Side-chain substitutions in a minibinder against Cmr5

The target is Cmr5 from Anaerostipes, a protein associated with the type III-B CRISPR (RAMP) module. Its sequence is: MENHFVDLNRRRALDSYHVINYLIEYIEESKDLGNPKVQGSIKSKREQLRTICRKLPVLMRDNGFIITFAFLKGKGTSSIEQKIFEQSMKWISFVFSIPKEADNAFTYIINEVSQKEYMMISREIIKYFVWLKRHAEMEISN

The starting design is a helical minibinder of 85 residues: MTQDEVRDLLIKVAKVDKKAKDKKVAVEFVIIVIKDLLQRFPSKMTPEFRKLLRSILSSLQKAYDSGDPDVMKKAFEDAIAELES

A model of the two together, with the target as the first chain:
């Protein structure tokens, strides 16, 4: 049953929490966690995830929606950054009722939505990235 | 962004999008990125580099209009080669 009364900030916090845990699980991906070399590699990759998430709000502020998402996509289809691209576009598609896959949602936003909607989407992405940053900082000790 | 950062970004995105299943969406994405870079950072690029980007943009637009995935892939390959040269 969908909740007809939606606290968007609570939903944003929950969705981004699940995304951070999904990304940590992707990094750990059925590896021998008892092996010290594997533990060192996992720690390094978790630190990289923490670092990119800390940068996301600033990337949006400095470069805007288009270039920030180009940076994420440009890291390659298996990268953590590509998964952040996909999950962030999935969140945006949910909030703004865009029934499109990540790349199609991106081009739709640039070409089809009103200027007002574009600004609202950009603000929502920044808020979502602030939550990704918070969760990464809490879930990945440094 | 510096000119070297723009070049590096475009090479990376084009290499990913050359392999995309939906070439039309992929070409459109790169067209959008090039247009935005030209609008936001024109003073960070030499006139020669801006001319190169406009040439790549024209080739990608023609490839997009063709609707042919092989033409679009070729346009990506040519763009990558020019950016790396």

The site is largely helical, spanning target residues Asp62 to Thr77 and Asp103 to Asn111, together with Phe85. Its nonpolar middle includes Ile66, Ile67, Ala70 and Phe71, bordered by polar groups such as Asn63, Lys73 and Lys75. The binder covers it with its first two helices. All structures and outcomes described here are computed predictions, and none has been checked at the bench.

Step 1 applies K12L to the starting design, and the variant scores far below it. Binder Lys12, in helix 1, rests against target Gly74 and lies near the like charge of target Lys75. Leucine removes that possible repulsion, yet the binder can no longer be placed reliably. The contacts do not explain why, and lysine is kept.

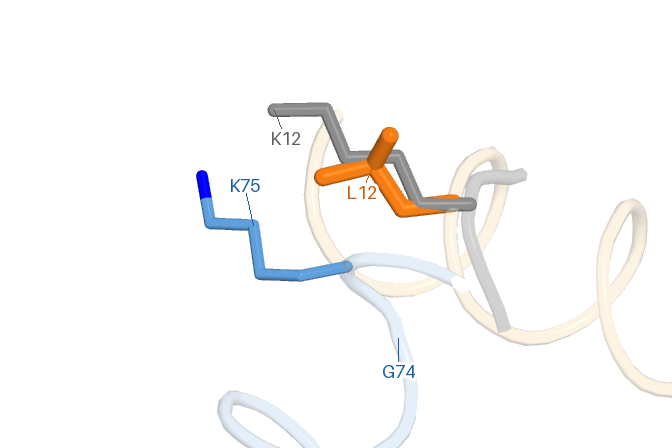
K12L is shown near target Gly74 and Lys75, with the old side chain gray, the new one orange and target residues blue. In every panel, a dashed line is a polar contact in that particular model; the text goes by what most predictions agree on, which may be fewer bonds.

In step 2, V16I is predicted to bind more weakly than the starting design. Binder Val16, one turn further along helix 1, also sits over target Gly74, and with isoleucine the binding geometry becomes uncertain. Glycine lets a neighbouring helix approach closely, so there may be little room for even one extra carbon.

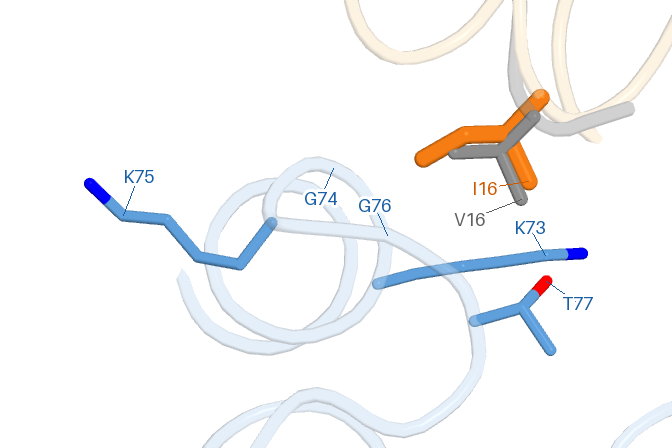
V16I is shown beside the target stretch from Lys73 to Thr77.

With D36L in step 3, the modelled interface deteriorates sharply. Binder Asp36, in helix 2, lies against target Ile66. Leucine would seem a natural partner for isoleucine, but the variant yields no dependable complex. The position may lie at the rim of the nonpolar patch, where a side chain must also face water.

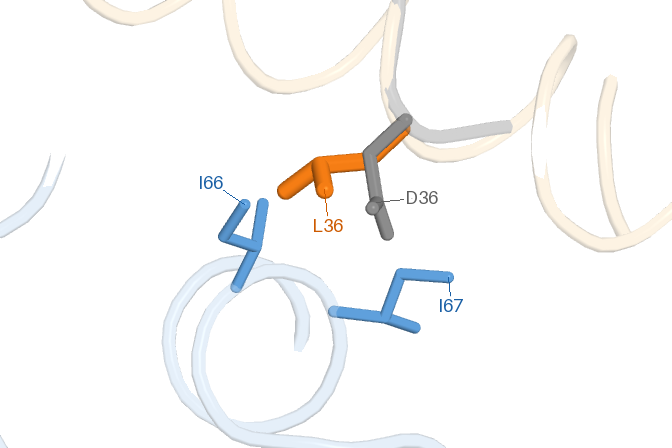
D36L is overlaid on the earlier design's pose, next to target Ile66 and Ile67.

Step 4 introduces F76L, which scores above the starting design and becomes the running best. Binder position 76 is in helix 4, and neither phenylalanine nor leucine keeps a stable contact with the target there. The gain is presumably indirect, perhaps through the way the binder's own helices fit together.

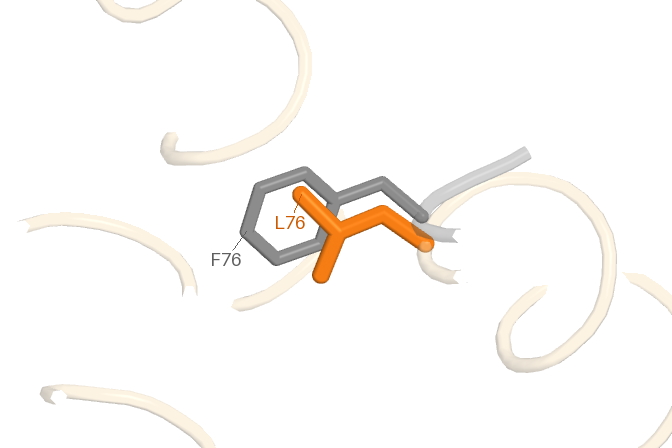
F76L is shown in the binder, with no target residue near enough to be drawn.

In step 5, L9K scores far below the new running best. Binder Leu9, in helix 1, packs against target Ala70 and Phe71, whereas the lysine variant has no well-defined placement. A likely reason is that a charged amine is costly to bury against a methyl group and an aromatic ring, with no acidic partner to compensate.

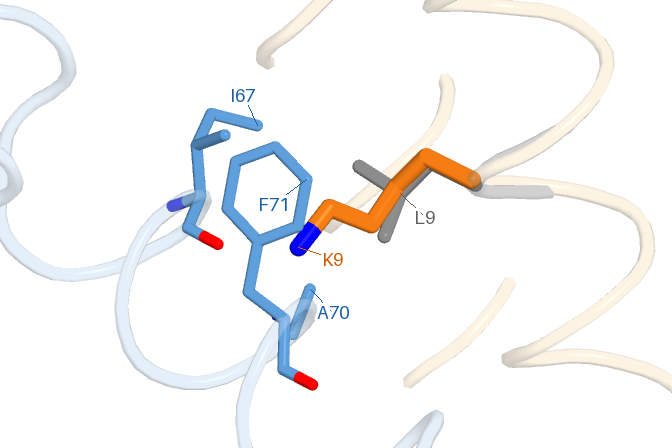
L9K is overlaid on the earlier pose, with target Ile67, Ala70 and Phe71.

Step 6, L37D, is predicted to bind much more weakly. Binder Leu37, in helix 2, makes a nonpolar contact with target Ile67, and with aspartate the model cannot settle on a complex. The shorter, charged side chain probably gives up that packing while also being partly cut off from water.

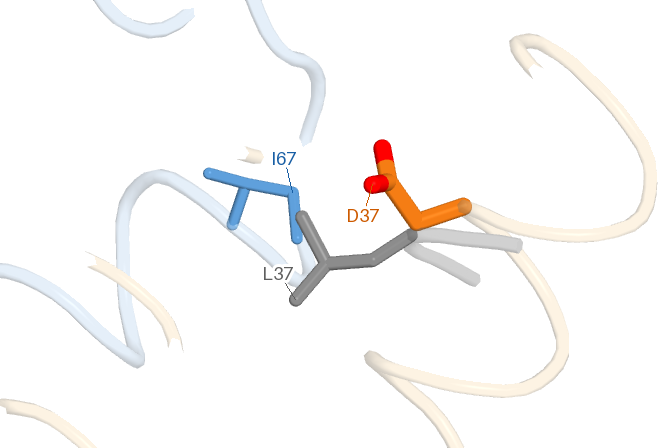
L37D is overlaid on the earlier pose, opposite target Ile67.

V16R follows in step 7, and the modelled interface deteriorates greatly. In the running best, binder Val16 touches target Lys73 and Gly74; no trustworthy arrangement emerges for arginine. Both larger residues tried here do worse than valine, which suggests a tight space, and arginine would also bring positive charge toward the target lysine.

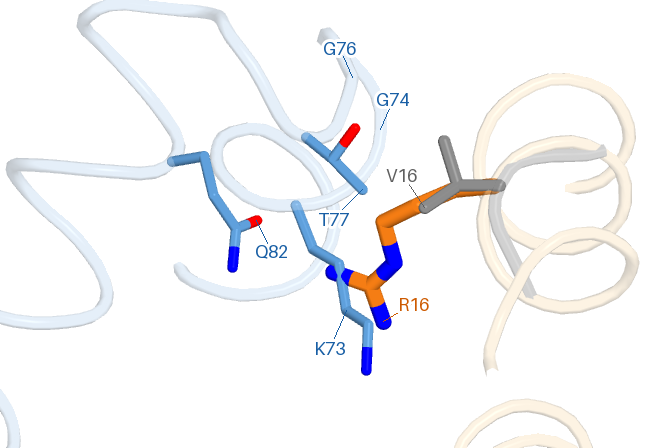
V16R is overlaid on the earlier pose, among target Lys73, Gly74, Gly76, Thr77 and Gln82.

Step 8 makes V13K, which scores far below the running best. Binder Val13, in helix 1, meets target Ala70, a small residue also contacted by binder Leu9, Phe29 and Val33. The lysine variant cannot be docked with confidence, plausibly because a long, charged side chain does not fit within this nonpolar cluster.

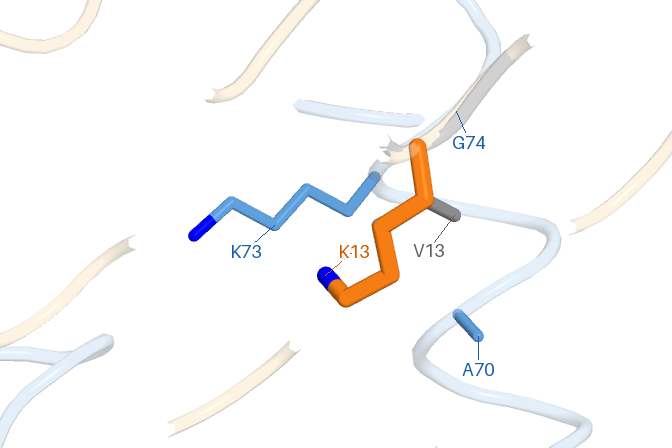
V13K is overlaid on the earlier pose, near target Ala70, Lys73 and Gly74.

In step 9, the pair L9Y/I32L is predicted to bind far more weakly. Binder Leu9 covers target Ala70 and Phe71, while binder Ile32, in helix 2, fits among target Ile66, Thr107 and Ile110. Tyrosine adds bulk and a hydroxyl, and leucine moves the branch point of the side chain. The resulting complex is uncertain, and the loss cannot be assigned to either substitution alone.

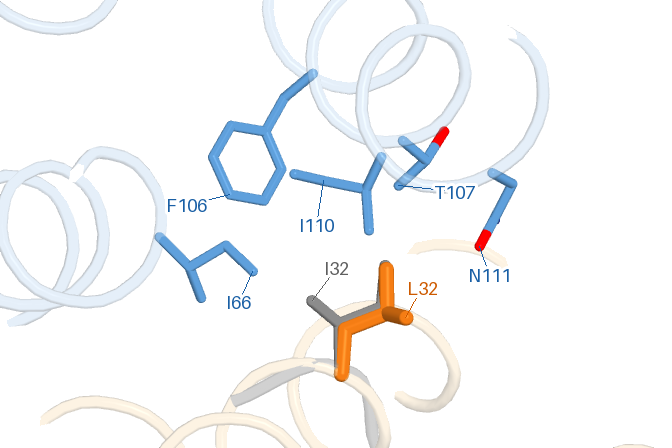
I32L, one of the pair, is overlaid on the earlier pose with target Ile66, Phe106, Thr107, Ile110 and Asn111.

With D36E in step 10, the modelled interface improves greatly, and the substitution joins F76L in the running best. Binder Glu36 contacts target Ile66 and Ile67, as aspartate does just before this step, and binder Phe41 regains a contact with Ile67 seen in the starting design. The extra methylene may cover the isoleucines better while letting the carboxylate reach water. That reading also fits the poor result with leucine, which has no polar tip.

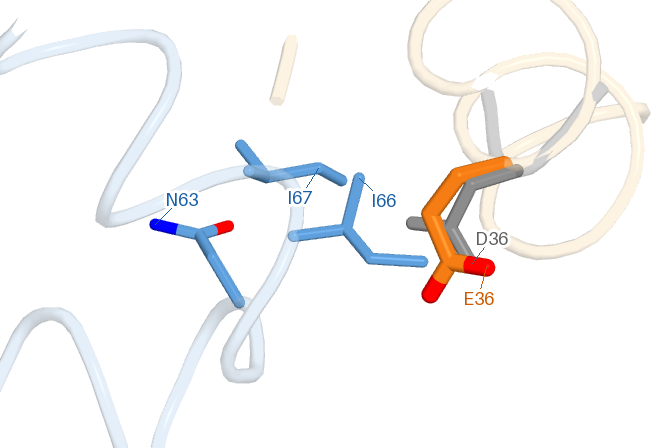
D36E is shown with target Asn63, Ile66 and Ile67.

Step 11, R40K, scores about level with the running best and is not carried forward. Binder Arg40, in helix 2, leans on target Asn63 and hydrogen-bonds to the backbone of both Asp62 and Asn63. Lysine keeps both interactions with Asn63 and loses the bond to Asp62, which therefore appears dispensable.

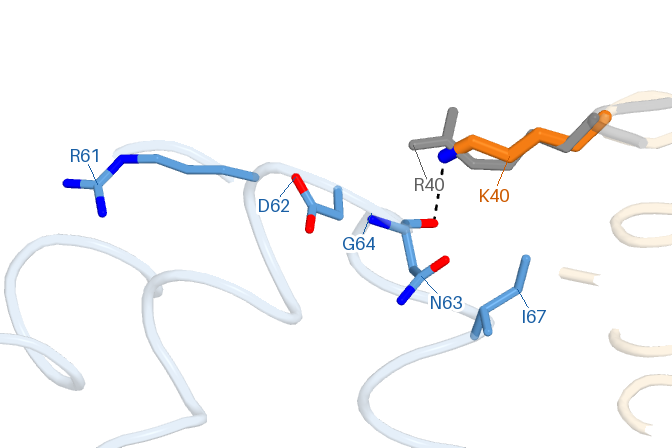
R40K is shown with target Arg61 to Gly64 and Ile67.

In step 12, L9V is predicted to bind much more weakly. Binder Val9 still touches target Ala70 and Phe71, so the identity of the partners does not account for the loss. Valine is shorter than leucine and less favourable in a helix, and it may fill the space less well. Nonpolar character alone seems insufficient here.

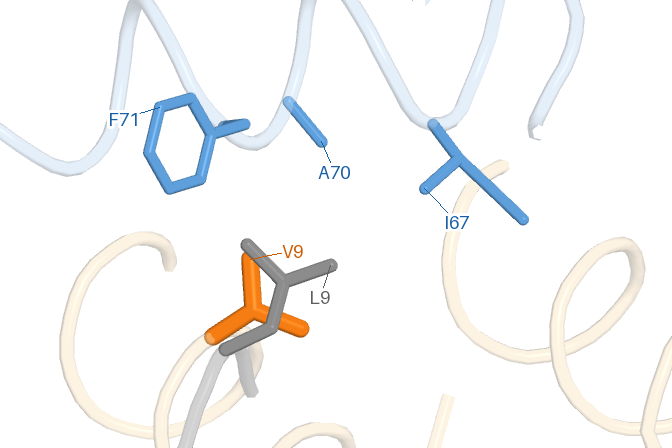
L9V is shown against target Ile67, Ala70 and Phe71.

Step 13 brings K12T, and the modelled interface deteriorates. Binder Thr12 keeps the contact with target Gly74 and removes the like charge near target Lys75. Since leucine and threonine both do worse than lysine, that repulsion is probably minor beside whatever lysine contributes, possibly a long, helix-friendly side chain with a well-hydrated end.

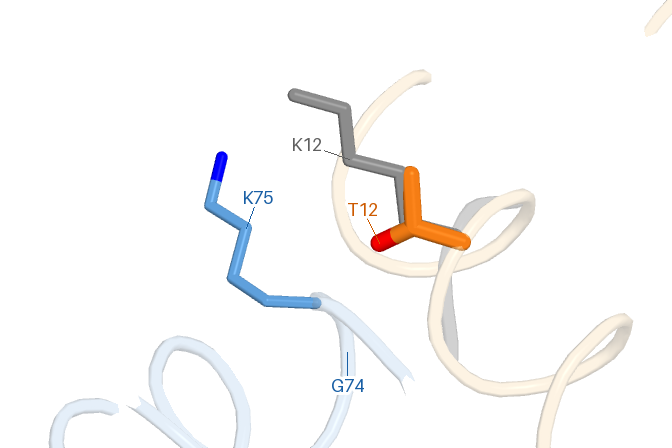
K12T is shown beside target Gly74 and Lys75.

R40Y, in step 14, scores far below the running best. Binder Tyr40 has no lasting contact with the target, so the arginine's backbone hydrogen bonds to Asp62 and Asn63 are gone. Elsewhere, binder Phe29 loses target Phe85 and binder Phe41 loses target Ile67. The rigid ring apparently cannot present a hydrogen-bond donor where a flexible chain can, and helix 2 may shift as a result.

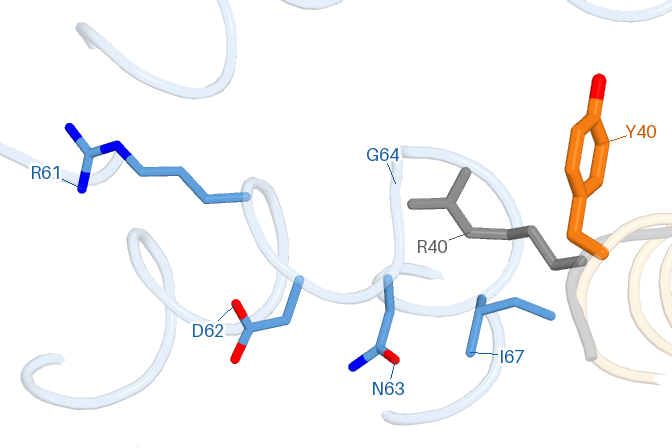
R40Y is shown with target Arg61 to Gly64 and Ile67.

In step 15, K23Y is predicted to bind far more weakly. Binder Lys23, in helix 2, does not consistently touch the target, yet with tyrosine the placement of the binder becomes unreliable. The interface contacts offer no explanation, though an effect on the binder's own fold is possible.

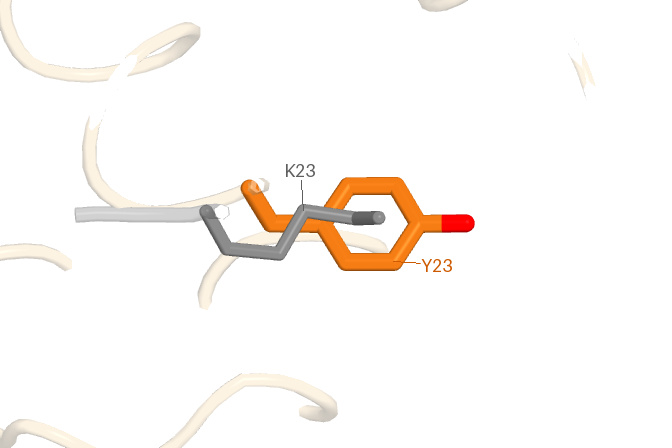
K23Y is overlaid on the earlier pose, with no target residue near enough to be drawn.

Step 16 combines L9P/V25E, and the modelled interface deteriorates severely. Binder Leu9 sits on target Ala70 and Phe71, whereas binder Val25, in helix 2, only grazes target Asp103 and Asn104. No convincing complex is found for the variant. Proline could disrupt helix 1 and glutamate could be repelled by Asp103, but the two effects cannot be separated.

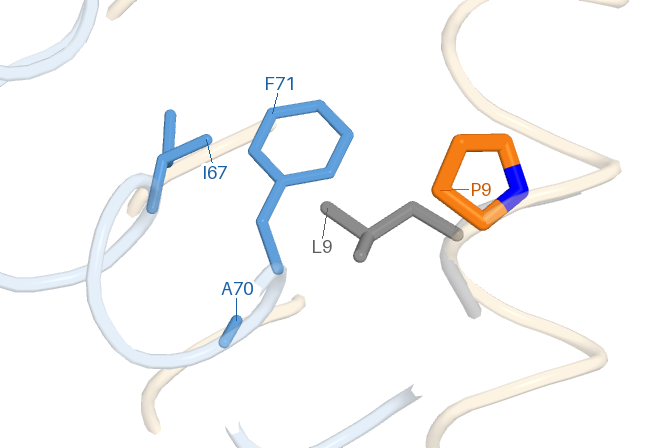
L9P, one of the pair, is overlaid on the earlier pose with target Ile67, Ala70 and Phe71.

In step 17, D17E/R40Q is predicted to bind more tightly, and both substitutions enter the running best. Binder Glu17, in helix 1, retains the aspartate's salt bridge to target Lys73 and now also packs against that residue. Binder Gln40 keeps the packing and backbone hydrogen bond with target Asn63, although the bond to Asp62 is lost, as is the contact of binder Phe41 with target Ile67. The longer acid may pair more comfortably with the lysine, but neither substitution is tested alone, so the gain belongs to the pair.

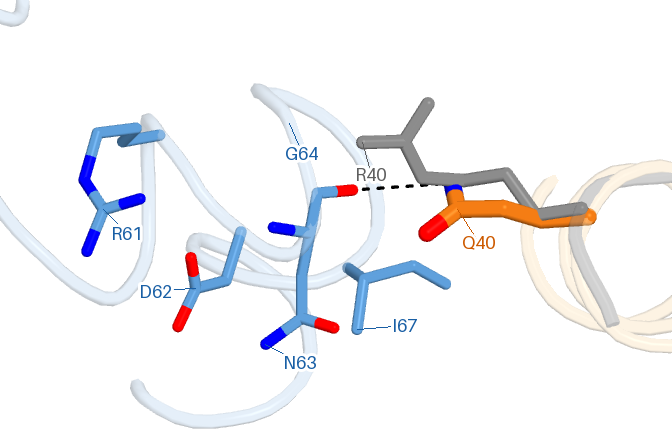
R40Q, one of the pair, is shown with target Arg61 to Gly64 and Ile67.

The best design overall carries D17E/D36E/R40Q/F76L. It scores far above the starting design, and its interface is predicted with confidence. Its sequence is: MTQDEVRDLLIKVAKVEKKAKDKKVAVEFVIIVIKELLQQFPSKMTPEFRKLLRSILSSLQKAYDSGDPDVMKKALEDAIAELES

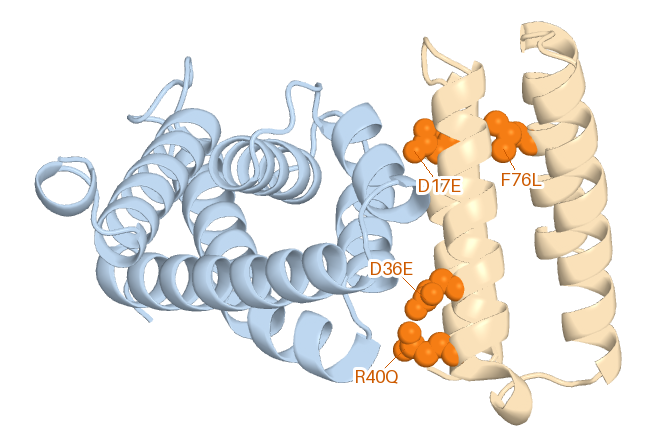
The final complex is shown with the target pale blue, the binder pale orange and the side chains that differ from the start as orange spheres.

Against this target, the predictions favor a closely fitted nonpolar centre. Binder Leu9, Val13 and Val33 gather around target Ala70, with Leu9 also reaching Phe71, and binder Val16 lies over target Gly74. Binder Phe29 spans target Ala70, Lys73, Phe85 and Phe106, while binder Ile32 and Leu37 cover target Ile66 and Ile67, respectively. Leucine is preferred at positions 9 and 37 and valine at 13 and 16 over the alternatives tried. The case for Phe29, Ile32 and Val33 rests on their modelled contacts, since none is varied alone.

Around that centre, the predictions favor long, flexible polar side chains on the binder: glutamate at 36 across the target isoleucines, an acid at 17 facing target Lys73, lysine at 12, and a donor such as glutamine, arginine or lysine at 40 for the backbone of target Asn63. Binder Glu28, never varied, adds a hydrogen bond to target Asn111. The predictions disfavor charge at 9, 13, 16 or 37, a shorter side chain at 9, a larger one at 16, leucine at 36 and tyrosine at 40. Positions without steady target contact also matter, with leucine favored over phenylalanine at 76 and lysine over tyrosine at 23.